# Reshaping a minibinder for a Bradyrhizobium DUF2441 protein

The target is a DUF2441 domain-containing protein from an unclassified Bradyrhizobium. Its binding site combines helices, a short strand and several loops, and faces a 65-residue helical minibinder.

Target sequence: MVGDVVQDWNGNSLMLRPGSYWHLTPAVGGLIRNNARAGKGVVYSVSAIAAQPGLSQAFTPYAAGAIGQPKEILWEQVRAQSYPALPSRLKSLYCFETKEIAERAAREWFGNEVRIPLELRIGTAAIMHRCDAKLLEAPESDWKQSAERYWKGEMTAKPVPETIVHGPVYFPGWEQFPIGF

Starting binder: SPKKHLLMLLRQLLFQNIAAAELMRKKGGKQGKKIEALSLRKVAETKAMIKKAEKEIEEDEAAQQ

Modelled complex:
Amino acid sequence: MVGDVVQDWNGNSLMLRPGSYWHLTPAVGGLIRNNARAGKGVVYSVSAIAAQPGLSQAFTPYAAGAIGQPKEILWEQVRAQSYPALPSRLKSLYCFETKEIAERAAREWFGNEVRIPLELRIGTAAIMHRCDAKLLEAPESDWKQSAERYWKGEMTAKPVPETIVHGPVYFPGWEQFPIGF
Amino acid sequence: SPKKHLLMLLRQLLFQNIAAAELMRKKGGKQGKKIEALSLRKVAETKAMIKKAEKEIEEDEAAQQ
Repeated sequence: MVGDVVQDWNGNSLMLRPGSYWHLTPAVGGLIRNNARAGKGVVYSVSAIAAQPGLSQAFTPYAAGAIGQPKEILWEQVRAQSYPALPSRLKSLYCFETKEIAERAAREWFGNEVRIPLELRIGTAAIMHRCDAKLLEAPESDWKQSAERYWKGEMTAKPVPETIVHGPVYFPGWEQFPIGF
Repeated sequence: SPKKHLLMLLRQLLFQNIAAAELMRKKGGKQGKKIEALSLRKVAETKAMIKKAEKEIEEDEAAQQ
């Protein structure tokens, strides 16, 4: 059975995949909650915004922080060459398939920053790639092979599955999100 | 409406560019200042696109009356 249907800001139907995913957002403020409020719950990944004429140079705060990082350069080179239909890490929306995985990632990746898991639903029109973030922890000598495994969707023995998304998502509860930055 | 769709995408992009500028301002340094400047240029460009899109929608709606 197809999942739920919501209306975007234009009144157009957005069909949702079954199941919830979880995005880590700062506890105070936060870009994603502001965008969800403005879009009546519907948010597009930057990769989807970049598909619009004249917007190909759109980028995320994550990409801004990743500029010049050799690991991210290599991962994007492997994607562009061998997996061009998959979304770029630099422009994707990130989420986790369970709240528990998101909470583990928050503790392991953000340390003392308070990040909270925010429930979202993924549009049926979105492209999703489930991958193991553990592969990003590989030593530099293994980066090429680990990048290939990442883009193939391979999982290590103790994975941290993450999902990167190109396209629309929906944030239930958006009406209660704070207004403004 | 394709123009209203674009307008909302531009508004979402505006917040992305503002957040990128703030992140790079806090990071600082040579690289941070460079990327902050890039992000602020994107903020200005996106605001101009939003203004143009808003005007075009307003003109279309006026013409339909």

All structures and binding outcomes here are computed rather than measured. Each variant is built on the running best and compared with it.

## The first helix and the target's strand

Is His5Phe + Gln16Tyr a better binder, a worse one or equivalent? Binder His5 rests against target Trp9 and Tyr44, and Gln16 against target Val46. The prediction is a better binder, and both changes carry forward.

Phe5 keeps the same partners, while Tyr16 adds target Leu31 and Ile49 and a hydrogen bond to Tyr44's backbone. That ring plausibly covers more nonpolar surface, though neither change is tested alone.

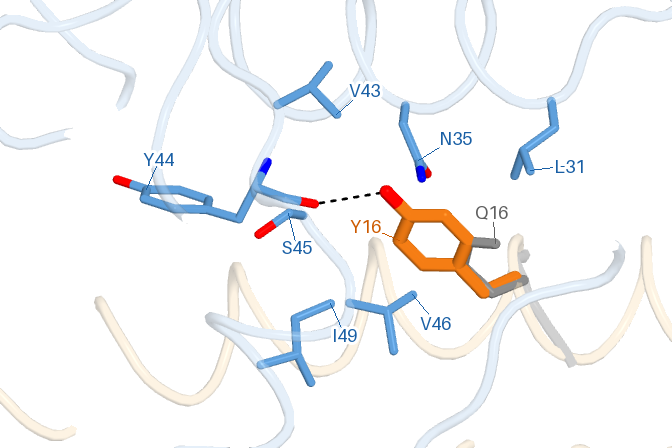
Gln16Tyr, with the old side chain gray, the new one orange, and target residues including Leu31, Tyr44, Val46 and Ile49 blue. Only one of the repeated predictions is pictured each time, with dashes for its possible hydrogen bonds; the discussion ignores those that don't recur across predictions.

Is the binder improved by Gln12Ile? Gln12 hydrogen-bonds to the target backbone at Asn35, Val42 and Tyr44. It appears not: predicted binding worsens sharply. No reliable bound arrangement emerges, perhaps because isoleucine's side chain cannot form those bonds.

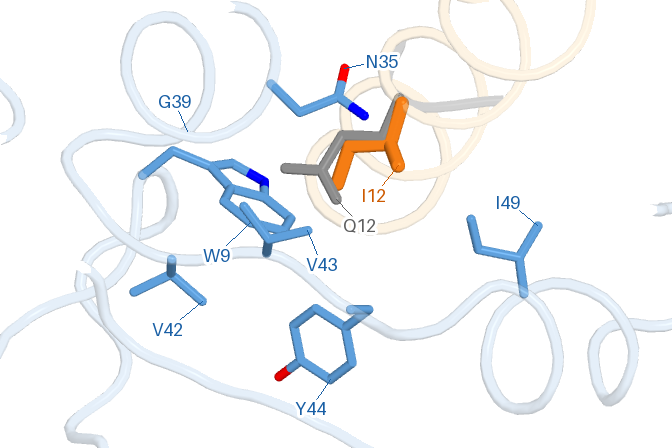
Gln12Ile beside target Asn35, Val42 and Tyr44.

What does Leu9Val + Ala20Glu do to target engagement? Leu9 nestles among target Tyr44, Ile49 and Gln52, and Ala20 meets target Pro61. Engagement is predicted to be far weaker. Val9 retains only Ile49, and Glu20 grazes target Pro61 and Ala64. Shorter reach and a charge beside nonpolar surface could both contribute.

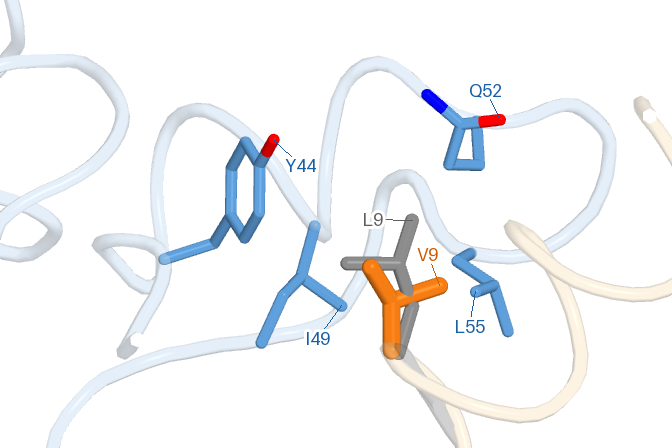
Leu9Val near target Tyr44, Ile49 and Gln52.

Does Leu9Ile + Tyr16Phe strengthen or weaken the complex? Both old residues contact target Tyr44 and Ile49. It weakens the modelled complex greatly. Ile9 trades target Gln52 for Trp9, while Phe16 loses target Leu31 and the bond to Tyr44. The cause could be the missing hydroxyl, isoleucine's different branching, or both.

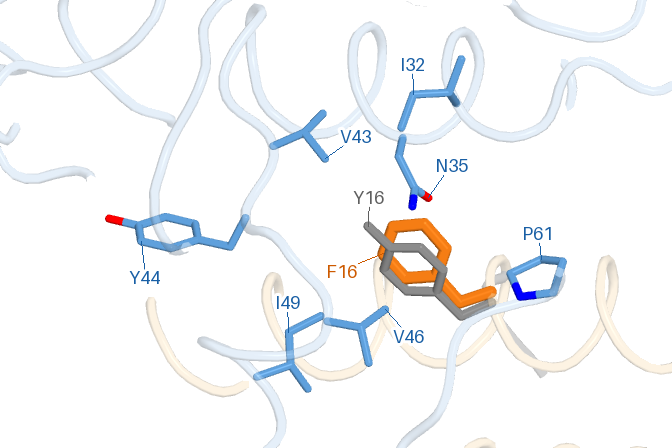
Tyr16Phe with target Tyr44, Val46 and Ile49.

Does Leu13Lys + Lys42Gly help or harm binding? Leu13 lies against target Ile49 and Ala58, and binder Lys42 brushes target Gln57. Neither, really, by prediction, so the running best stays. Gly42 has no lasting contact, while Lys13 keeps leucine's partners, probably through the hydrocarbon stretch of its side chain.

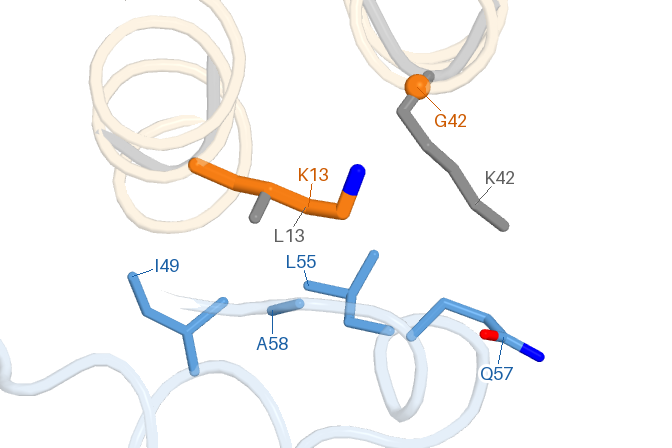
Leu13Lys + Lys42Gly alongside target Ile49, Gln57 and Ala58.

## Around target Asn35

Should Gln12Arg + Leu23Ile keep, gain or lose binding? Gln12 bonds to the target backbone, and Leu23 touches target Pro61. A large loss is expected, and the binder cannot be placed with confidence. Arginine may be too long to reproduce glutamine's bonds, although the second change clouds the comparison.

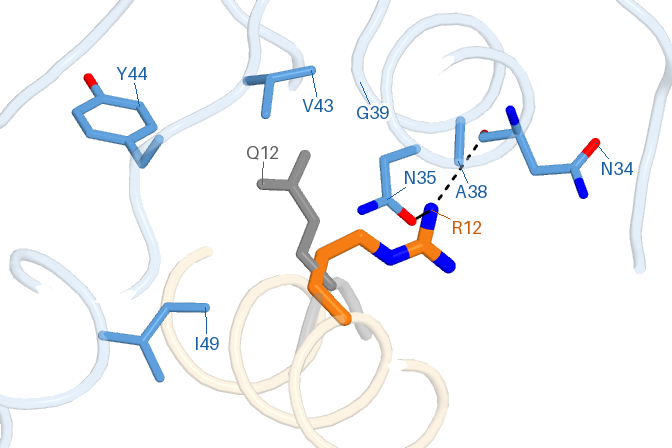
Gln12Arg near target Asn35, Val43 and Tyr44.

Is Met8Glu + Arg11Lys better, worse or equivalent? Met8 covers target Trp9, Ala38 and Gly39, while Arg11 just reaches target Asn35. The prediction is a worse binder. Lys11 remains peripheral, and Glu8 keeps only Trp9, suggesting that a carboxylate suits this nonpolar patch poorly.

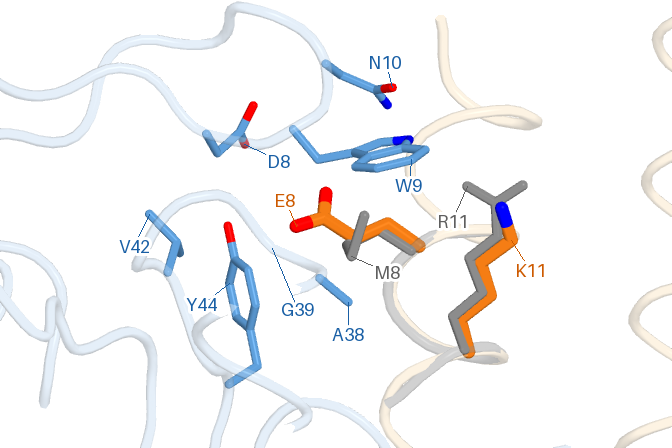
Met8Glu + Arg11Lys with target Trp9, Ala38 and Gly39.

Does Gln12Leu + Ile35Val improve the binder? Gln12 supplies the bonds to the target backbone, and binder Ile35 meets target Ala64 and Ile67. Apparently not: computed binding is much worse. Val35 keeps its partners, whereas Leu12 touches target Asn35 without any hydrogen bonds, making it the likelier cause.

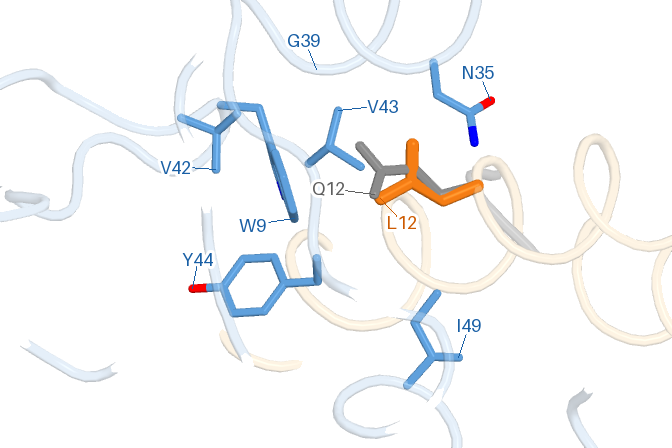
Gln12Leu facing target Asn35, Val42 and Tyr44.

How does Phe15Tyr affect engagement? Phe15 leans on target Asn34 and Asn35. Essentially no change is predicted, and the variant is set aside. Tyr15 keeps those neighbours and adds target Phe181, so the hydroxyl seems tolerated without offering much.

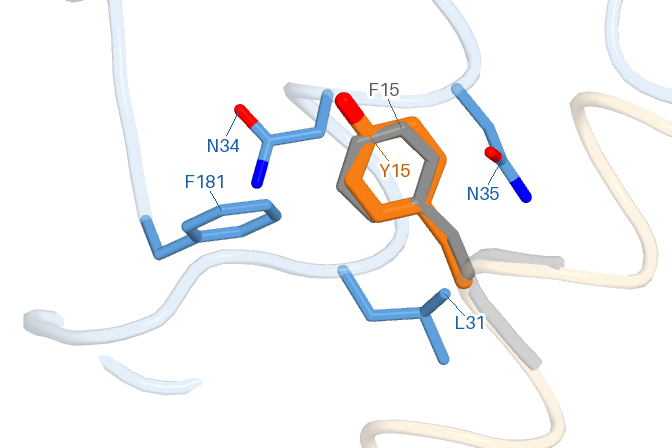
Phe15Tyr among target Asn34, Asn35 and Phe181.

## The target's Trp9 loop and neighbouring surfaces

Does Phe5Gln + Leu38Phe strengthen or weaken the complex? Phe5 sits against target Trp9 and Tyr44, and binder Leu38 skims target Phe59. It does neither in the model, leaving the running best in place. Gln5 exchanges the aromatic packing for a hydrogen bond to target Asn10, while Phe38 settles onto Phe59. Gains may offset losses.

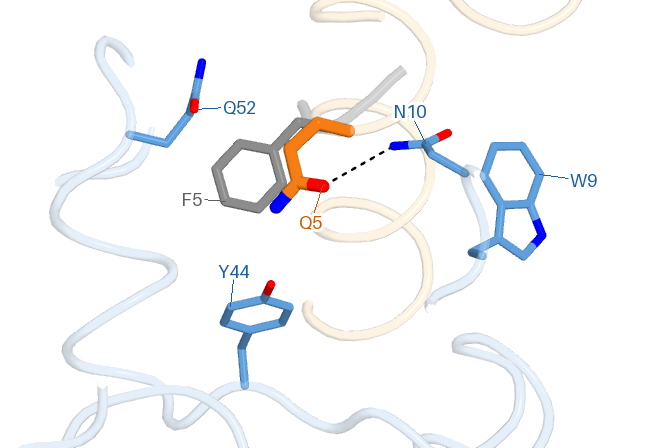
Phe5Gln beside target Trp9, Asn10 and Tyr44.

Put plainly, does Lys4Ile help or harm? Lys4 lies along target Trp9. It harms predicted binding. Ile4 contacts target Asn10 instead, and binder Gln12 loses its bond to target Asn35's backbone. A short, branched side chain may follow the tryptophan less well than a flexible one.

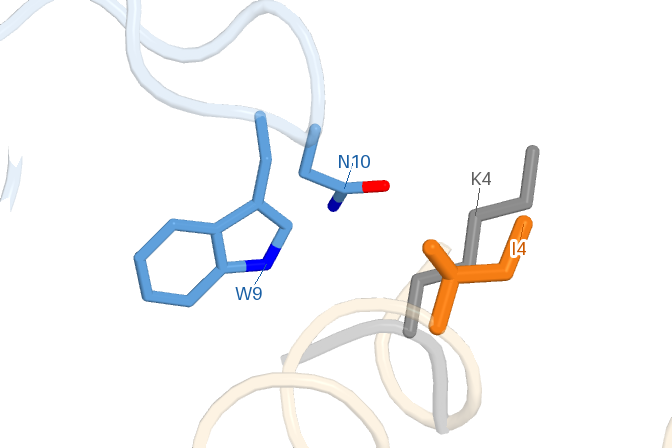
Lys4Ile next to target Trp9 and Asn10.

Is Gln12Ser likely to keep, gain or lose binding? Gln12 bridges the backbones of target Asn35, Val42 and Tyr44. A heavy loss is predicted. Ser12 bonds only to Asn35, and binder Tyr16 loses its bond to Tyr44. Polarity alone seems insufficient without glutamine's reach.

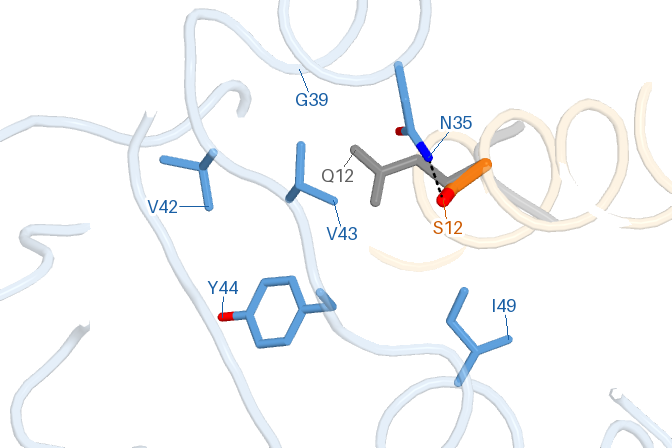
Gln12Ser with target Asn35, Val42 and Tyr44.

Does Lys4Gln + Met8Leu come out better, worse or equivalent? Both old residues touch target Trp9, with Met8 extending to target Ala38 and Gly39. Predicted binding is equivalent, and neither change is kept. Both replacements retain Trp9, and Leu8 swaps Ala38 for target Tyr44, apparently preserving enough packing.

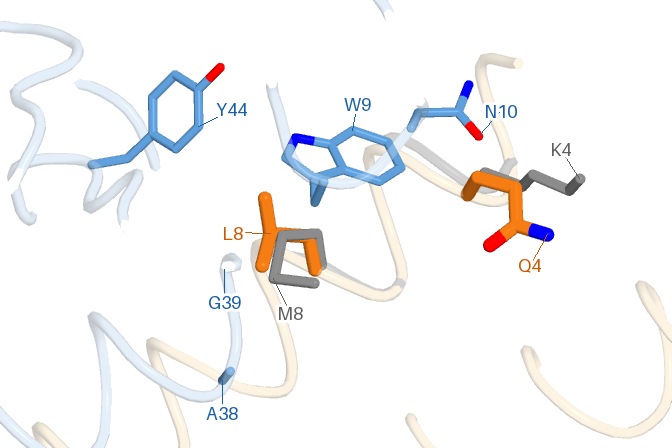
Lys4Gln + Met8Leu near target Trp9, Gly39 and Tyr44.

## Along the full length of the first helix

Is the binder improved by Phe15Tyr + Met24Phe? Phe15 contacts target Asn34 and Asn35, and Met24 meets target Ala64. It appears not: modelled binding worsens.

Tyr15 adds target Leu31 as binder Tyr16 loses it. Phe24 shifts to target Gly65, and binder Leu23 leaves target Pro61. Since Phe15Tyr alone is neutral, suspicion falls on the rigid ring at position 24.

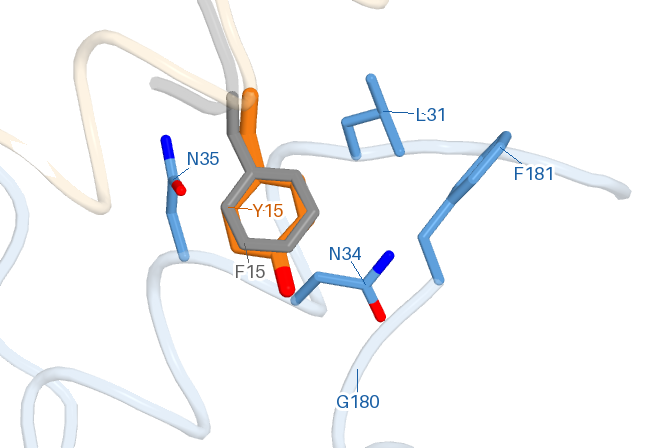
Phe15Tyr beside target Leu31, Asn34 and Asn35.

What does Phe5Tyr mean for engagement? Phe5 presses against target Trp9 and Tyr44. Stronger engagement is predicted, and this becomes the running best. Tyr5 has the same partners, while binder Leu38 makes fuller contact with target Phe59. The contacts do not clearly explain why the hydroxyl helps.

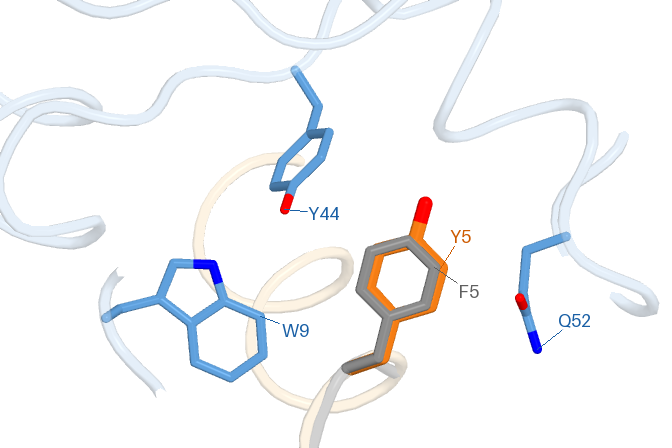
Phe5Tyr with target Trp9, Tyr44 and Gln52.

Does Asn17Tyr + Leu23Ala strengthen or weaken the complex? Asn17 hardly reaches target Phe59, and Leu23 rests on target Pro61. It strengthens the predicted complex, and both changes carry forward.

Binder Tyr17 and Ala20 now lie against Phe59. Ala23 has no consistent contact, but binder Lys27 gains a hydrogen bond to target Gly65's backbone. Aromatic packing may help, or the smaller alanine may let the helix settle; their effects cannot be separated here.

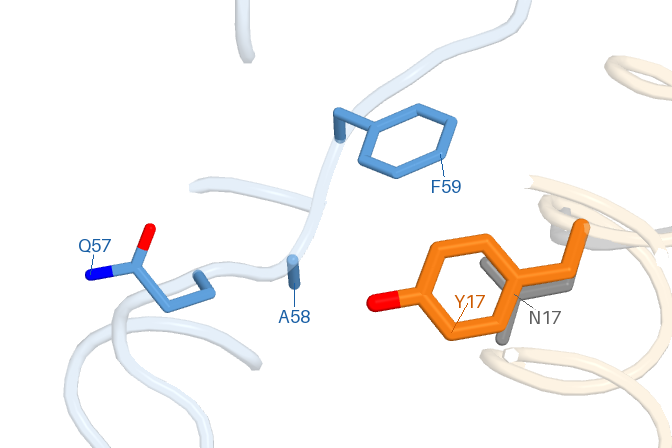
Asn17Tyr near target Gln57, Ala58 and Phe59.

Does Tyr16His help or harm? Tyr16 touches target Leu31, Val46 and Ile49 and bonds to Tyr44's backbone. Neither, really, in the prediction, so tyrosine stays. His16 keeps only Leu31 and Val46, and binder Lys27 loses its bond to target Gly65. Neither hydrogen bond appears essential in this design, which cautions against blaming the earlier Leu9Ile + Tyr16Phe result on the hydroxyl alone.

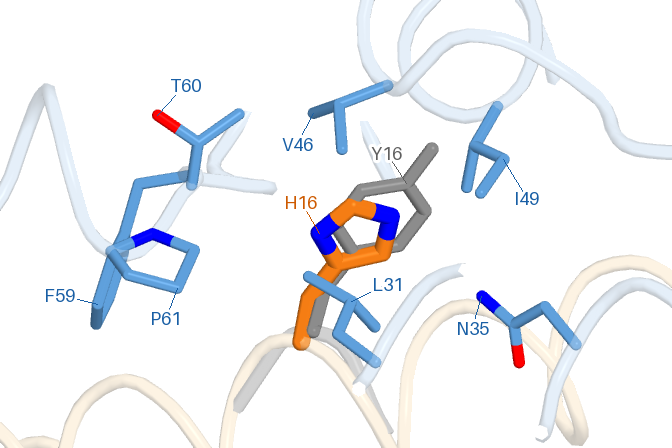
Tyr16His among target Leu31, Val46 and Ile49.

## The whole interface

The best design overall carries His5Tyr + Gln16Tyr + Asn17Tyr + Leu23Ala. It is predicted to bind far better than the start, with a confidently modelled interface.

Final binder: SPKKYLLMLLRQLLFYYIAAAEAMRKKGGKQGKKIEALSLRKVAETKAMIKKAEKEIEEDEAAQQ

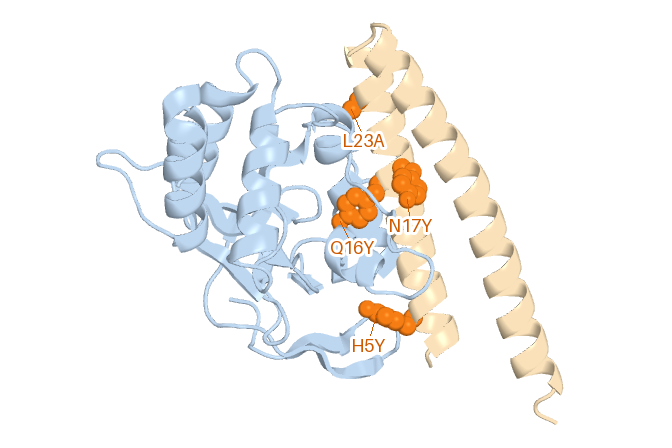
The final complex, with the target pale blue, the binder pale orange and side chains that differ from the start as orange spheres.

Above all, the predictions favor glutamine at binder position 12, where its amide reaches the backbone of target Asn35, Val42 and Tyr44. Around it they favor tyrosine at 5 against target Trp9 and Tyr44, a flexible lysine or glutamine at 4, methionine or leucine at 8, and leucine at 9. Further along, they accept phenylalanine or tyrosine at 15 and tyrosine or histidine at 16, and favor tyrosine at 17, facing target Phe59, paired with alanine at 23.

They argue against replacing Gln12 or putting isoleucine at 4. With less certainty, because these changes come in pairs, they also discourage valine or isoleucine at 9, glutamate at 8 or 20, and phenylalanine at 16 or 24.